The target is the tRNA threonylcarbamoyladenosine biosynthesis protein TsaE, from the Bacteroidota/Chlorobiota group.

Target sequence: MGRDFAITTKNETETINLGVKIASSLKNGDVIALYGDLGSGKTRLAKGICQGLDVKQMVNSPTFIIVNEYNSSKFHNIFHFDLYRLKSEDEILAMGFEDYMNNRGIILIEWPEHAERLLPLDTVKIHISHSAENENERWIKVEGIAI

Starting minibinder sequence: SSLNFADYFTKEEAHEYLKKQPKLKDLFYEFLEEKGLDIDDYKELAEELIEYIKENGKKQGFSEKMIDFYIDLLFRP

All structures and outcomes here come from computation, and none has been measured in an experiment.

## Trial 1

What happens when the binder takes Tyr70Trp and Arg76Tyr? The pair is computed to be unfavorable against the reference, the best design so far, which here is the starting one.

Binder Tyr70 hydrogen-bonds to the backbone of target Phe64, while binder Arg76 bonds to the backbone of target Arg85 and forms a salt bridge with target Glu91. The variant cannot be placed reliably, so reasons are inferred, but a neutral tyrosine cannot keep that bridge.

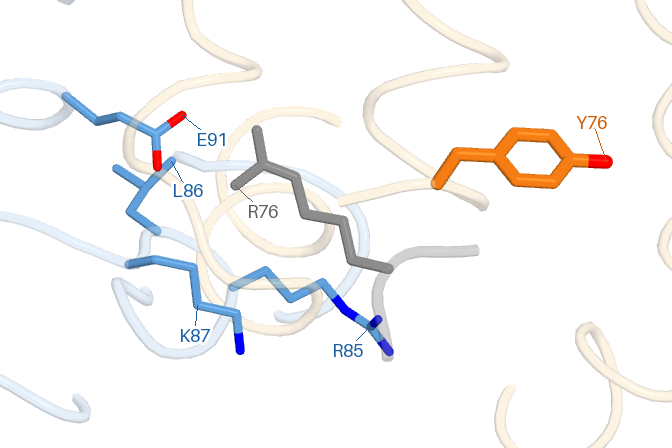
Arg76Tyr is overlaid on the reference near target Arg85 and Glu91, with the old side chain gray, the new one orange and target residues blue. Here and below, any dashes link polar atoms that lie close in one sampled model; the text counts only contacts that most of the models share.

## Trial 2

How does the binder fare with Ala14Tyr, Tyr42His and Leu74Gln? The modelled interaction gets weaker.

In the reference, binder Tyr42 and Leu74 rest against target Phe64, and binder Ala14 grazes target Ala94. The new contacts are uncertain. More polar side chains may suit the phenyl ring poorly, or tyrosine may be too large at position 14.

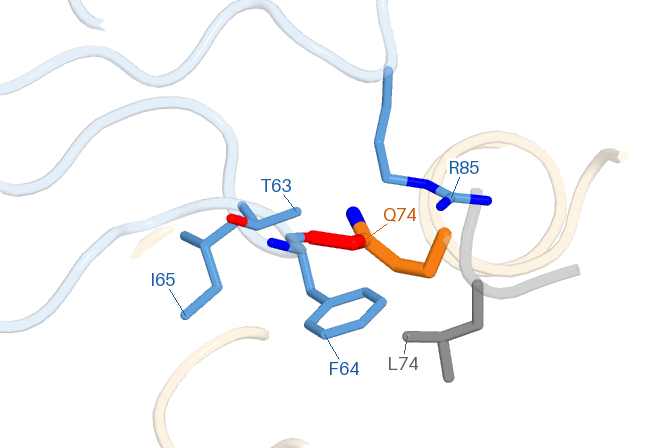
Leu74Gln is shown with target Phe64 and Arg85.

## Trial 3

What do Phe5Ile, Tyr17Phe and Leu18Tyr do together? They are predicted to weaken binding.

Binder Phe5 lies against target Ile66, Glu91, Ala94 and Met95. Binder Leu18 shares target Ile66 and Met95, and binder Tyr17 just reaches that isoleucine. No dependable arrangement emerges, but a smaller, branched residue at 5 could underfill this largely nonpolar patch, and tyrosine at 18 could crowd it.

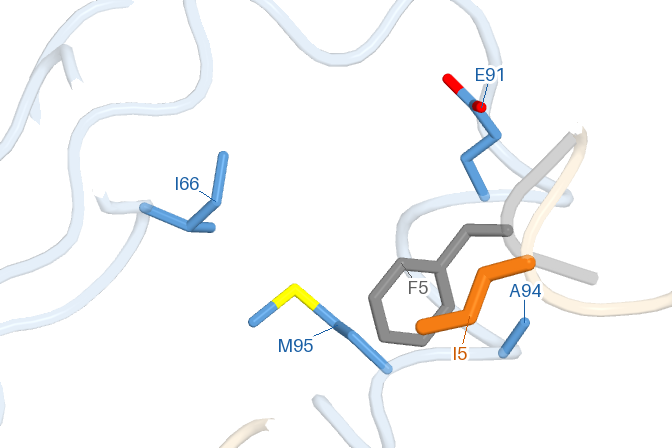
Phe5Ile appears among target Ile66, Glu91, Ala94 and Met95.

## Trial 4

What should we expect from Phe31Tyr, Tyr42Glu and Tyr70Phe? The set is predicted to be deleterious.

Binder Phe31 has no lasting contact, whereas both tyrosines engage target Phe64. Phenylalanine at 70 lacks the hydroxyl needed to bond to the target backbone, and glutamate at 42 replaces a packing ring with a charge. Either could matter, though the variant's position is unresolved.

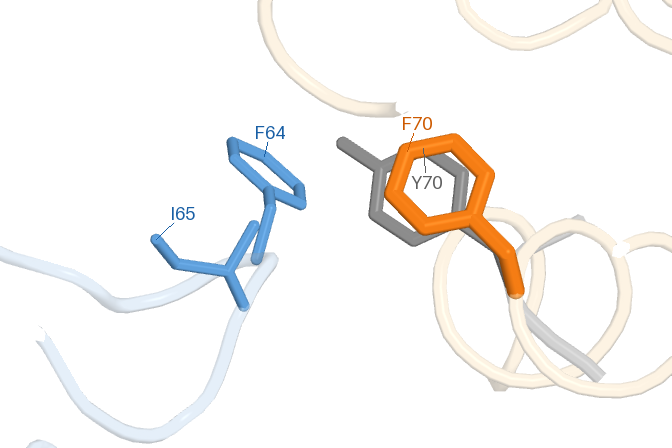
Tyr70Phe is drawn beside target Phe64 and Ile65.

## Trial 5

And if those binder tyrosines undergo Tyr42Thr and Tyr70Pro? The result is computed to be unfavorable.

Threonine offers target Phe64 less surface. Proline cannot supply the tyrosine's hydrogen bond and may distort the binder's third helix. Without a trustworthy model of this complex, both explanations remain tentative.

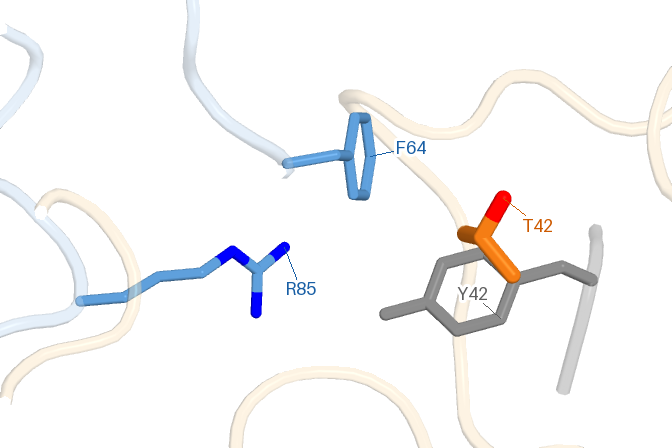
Tyr42Thr is superimposed on the reference near target Phe64 and Arg85.

## Trial 6

Where do Phe5Trp, Leu18Trp and Pro77Leu take the design? They make the modelled interaction weaker.

Binder Pro77 only brushes target Lys87, while binder Phe5 and Leu18 both cover target Ile66 and Met95. Two tryptophans may be more than that shared surface can accommodate, although their placement is unclear.

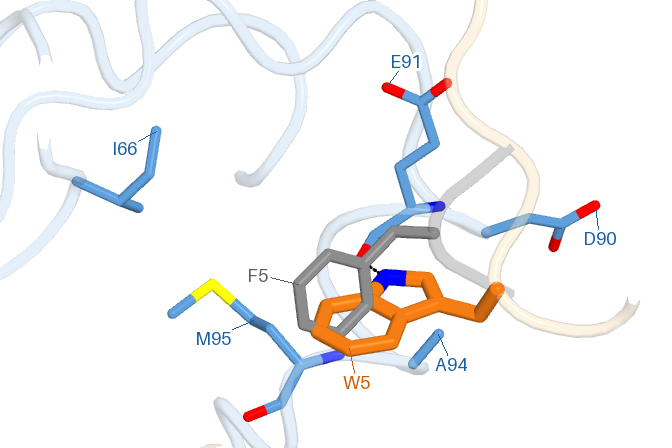
Phe5Trp is shown with target Ile66, Glu91, Ala94 and Met95.

## Trial 7

What follows from Leu18Phe, Ile39Met and Arg76Lys? Binding is predicted to weaken.

In the reference, these positions meet target Ile66 and Met95, Phe64, and Arg85 and Glu91, respectively. Each change keeps the hydrophobicity or charge but alters shape, and lysine has fewer hydrogen-bond donors than arginine. Exact fit may therefore count, but the new geometry is too uncertain to say where.

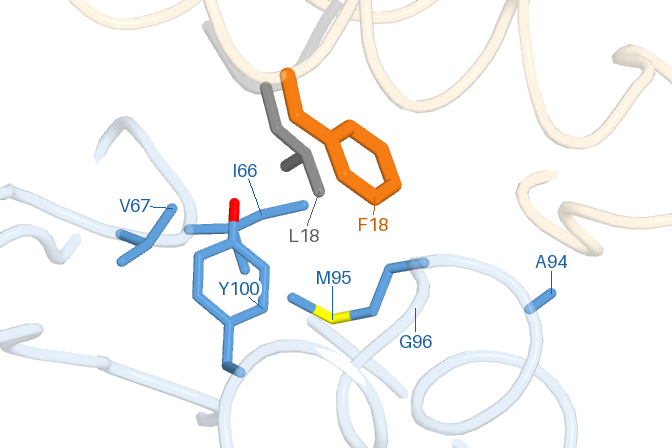
Leu18Phe is laid over the reference near target Ile66, Met95 and Tyr100.

## Trial 8

How do Gln21Pro and Tyr70Phe compare with the reference? They are predicted to be deleterious.

Binder Gln21 lies along target Ile65 and Ile66 and hydrogen-bonds to the latter's backbone. Both changes thus remove a group that bonds to the target's main chain, and proline may also disturb the first helix. These are plausible causes, with no settled structure to confirm them.

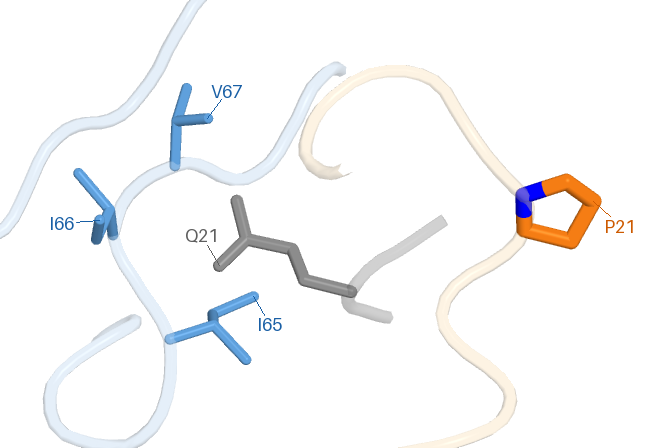
Gln21Pro is overlaid on the reference beside target Ile65, Ile66 and Val67.

## Trial 9

What is the effect of Lys11Gln with Phe28Trp? It is computed to be unfavorable.

Binder Lys11 forms a salt bridge with target Asp99, which neutral glutamine cannot reproduce. Binder Phe28 presses on target Phe64, where a larger ring might fit poorly. How the variant sits is unknown, and neither change is isolated.

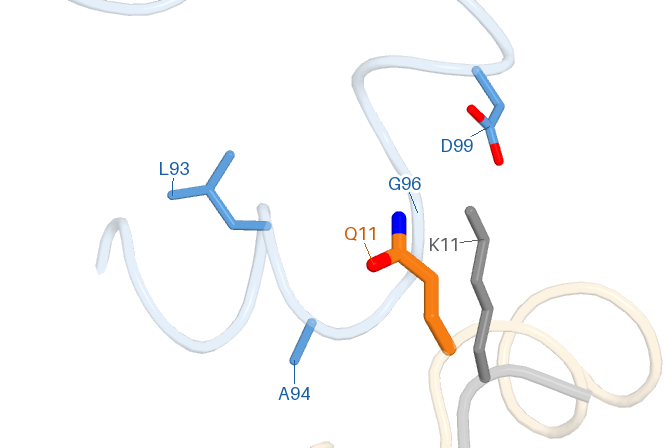
Lys11Gln appears with target Ala94, Gly96 and Asp99.

## Trial 10

What comes of Gln21Glu and Leu73Phe? They are predicted to strengthen binding, and this design becomes the reference.

Binder Leu73 packs only against target Arg85, but phenylalanine also reaches target Phe64, Ile65 and Ile66. Binder Glu21 keeps the contact with target Ile65 and the backbone bond to Ile66, while losing its packing against Ile66. Binder Arg76 gains packing against target Arg85. The ring's wider hydrophobic coverage is a likely contributor, though the changes are not tested apart.

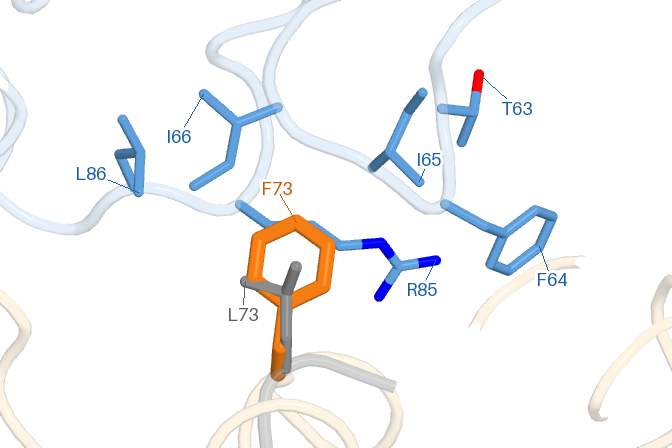
Leu73Phe is shown with target Phe64, Ile65, Ile66 and Arg85.

## Trial 11

How does this reference respond to Leu3Thr, Glu21Asn and Leu74Met? The modelled interaction gets much weaker.

Binder Leu3 only skims target Lys87 and Glu91. Asparagine at 21 may be too short to reach the backbone of target Ile66, and flexible methionine may fit target Phe64 less snugly than leucine. The prediction offers no reliable contacts to check either idea.

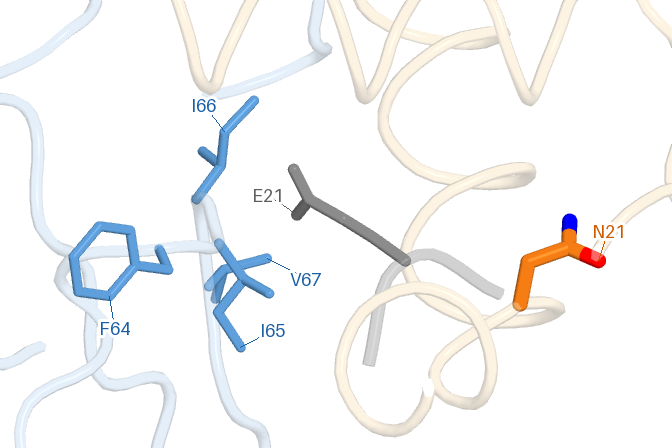
Glu21Asn is superimposed on the reference near target Ile65, Ile66 and Val67.

## Trial 12

What about Phe5Leu with Leu74His? This pair is predicted to be strongly deleterious.

Leucine at 5, like isoleucine earlier, may cover the patch around target Ile66 and Met95 less fully. Histidine at 74, like glutamine, brings polarity to a position facing target Phe64. Both readings rest on the reference, since the variant finds no clear placement.

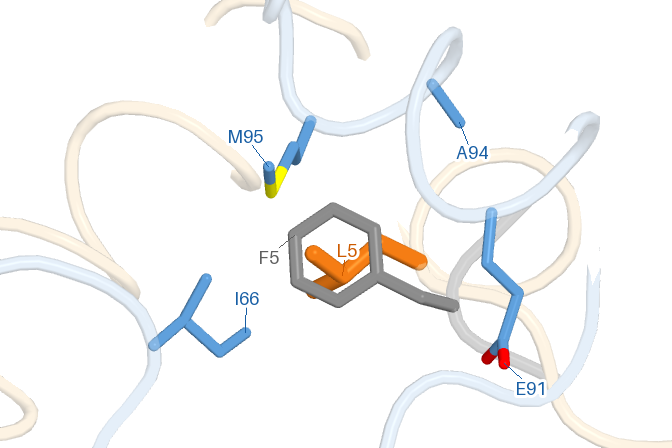
Phe5Leu is laid over the reference among target Ile66, Glu91, Ala94 and Met95.

## Trial 13

What do His15Lys, Pro22Gly and Glu34Lys do in the binder's first helix? They are predicted to be beneficial, and all are carried forward.

Positions 15 and 34 make no persistent contact before or after, and 22 still only grazes target Ile65. Elsewhere, binder Glu21 gains packing against target Ile66 and a bond to the backbone of target Val67, while binder Arg76 loses its packing against target Arg85. Removing proline may let the helix adjust, but the changed residues' own contacts do not explain the gain.

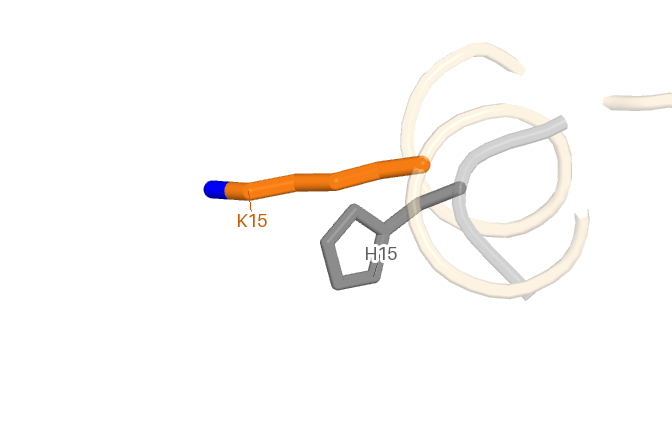
His15Lys is shown with no target residue near enough to draw.

## Trial 14

Which way do Asn4Lys and Phe28Tyr move the design? They are computed to be highly unfavorable.

Binder Asn4 rests against target Glu91, so lysine might seem a natural partner, yet no credible complex emerges to show a salt bridge. The lysine may be too long there, or the added hydroxyl at 28 may disturb packing around target Phe64.

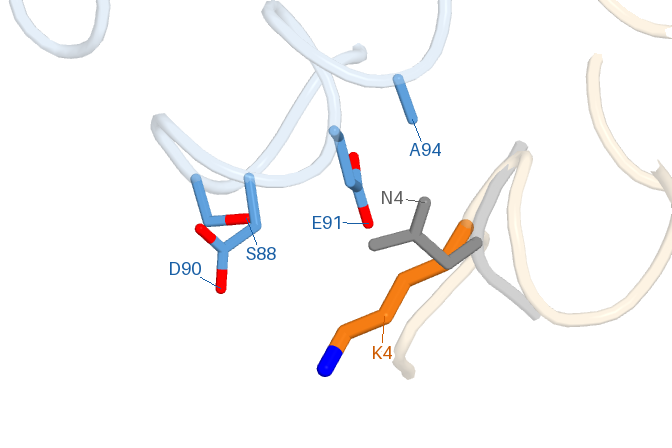
Asn4Lys is drawn with target Ser88, Asp90 and Glu91.

## Trial 15

What happens with Ser2Asp and Leu74Phe? Binding is predicted to weaken greatly.

Binder Ser2 has just a glancing contact with target Lys87, whereas binder Leu74 sits against target Phe64. The new contacts are undetermined. Glutamine, methionine, histidine and phenylalanine at 74 all appear in poorer designs, suggesting that leucine's shape matters, although each comes with other changes.

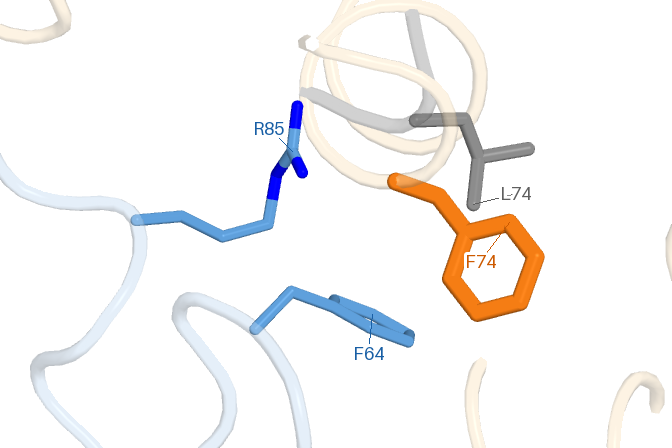
Leu74Phe appears beside target Phe64 and Arg85.

## Trial 16

How do Glu21Asp, Tyr42Lys and Phe73Arg fare? The modelled interaction becomes far weaker.

Aspartate shortens the side chain that bonds to the backbone of target Ile66 and Val67. The other changes replace rings around target Phe64 with positive charges, which target Arg85 could repel. This is chemical inference, as the binder's placement is doubtful.

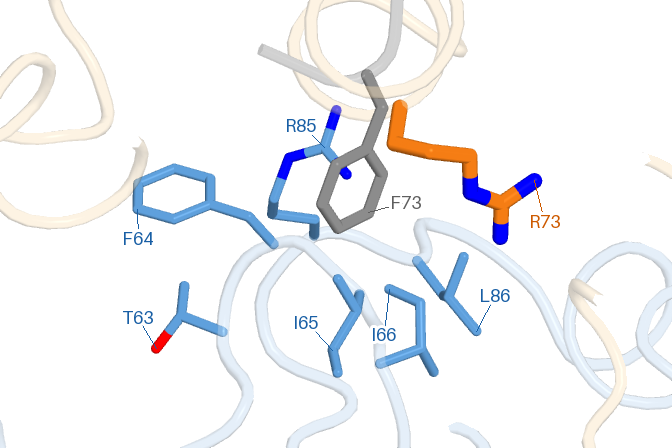
Phe73Arg is shown with target Phe64, Ile65, Ile66 and Arg85.

## Trial 17

What would you expect of Asn4Ser, Tyr29Met and Leu37Ile? They are computed to be favorable and join the reference.

Binder Ser4 lies against target Glu91 as asparagine does. Binder Met29 gives up the tyrosine's faint contact with target Phe64, and position 37 has no steady contact either way. The contacts leave this improvement unexplained.

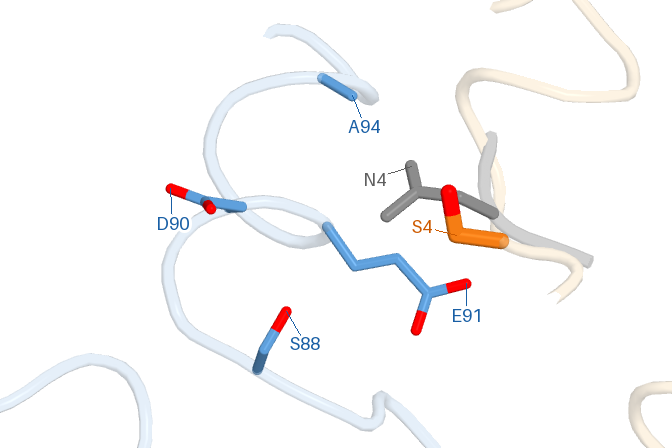
Asn4Ser is drawn with target Ser88, Asp90 and Glu91.

## Trial 18

What results from Lys15Leu, Gly22Leu and Tyr70Trp? The combination is predicted to be severely deleterious.

In this reference, binder Lys15 lightly touches target Asp99, and binder Gly22 brushes target Ile65. The variant has no well-defined fit, but tryptophan, like phenylalanine and proline, lacks the hydroxyl that bonds to the backbone of target Phe64. That may be a shared cause.

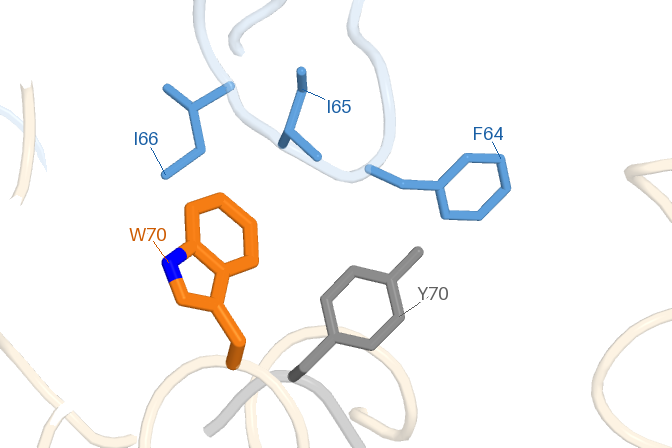
Tyr70Trp appears with target Phe64, Ile65 and Ile66.

## What the target wants

The best design comes from trial 17 and is predicted to bind far more strongly than the start. It carries Asn4Ser, His15Lys, Gln21Glu, Pro22Gly, Tyr29Met, Glu34Lys, Leu37Ile and Leu73Phe, and its interface is modelled with confidence.

Final sequence: SSLSFADYFTKEEAKEYLKKEGKLKDLFMEFLEKKGIDIDDYKELAEELIEYIKENGKKQGFSEKMIDFYIDFLFRP

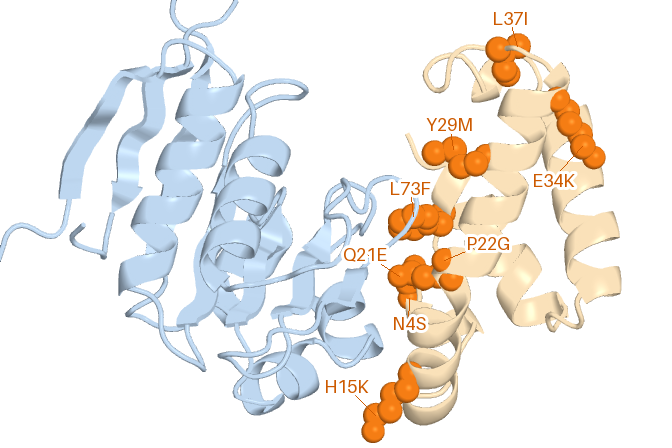
The whole final complex shows the target in pale blue, the binder in pale orange and side chains that differ from the start as orange spheres.

The predictions favor surrounding target Phe64 with hydrophobic and aromatic side chains: binder Phe28, Ile39, Tyr42, Phe73 and Leu74, with Phe73 extending to target Ile65, Ile66 and Arg85. They also favor hydrogen bonds to this stretch of target backbone, from binder Tyr70 to target Phe64, binder Glu21 to target Ile66 and Val67, and binder Lys25 to target Ser61 and Thr63.

On the neighboring surface, they favor binder Phe5 against target Ile66, Glu91, Ala94 and Met95, a small Ala14 against target Met95, and binder Leu18 against target Ile66, Val67 and Tyr100. Positive binder residues, Lys11 and Arg76, pair with target Asp99 and Glu91, respectively.

Because every trial combines changes, lessons about single positions are provisional. With that caution, the predictions favor designs that avoid charge or lost ring surface around target Phe64, resizing binder residues 5, 18, 28 or 74, shortening residue 21, removing the hydroxyl at 70, or neutralizing either salt bridge.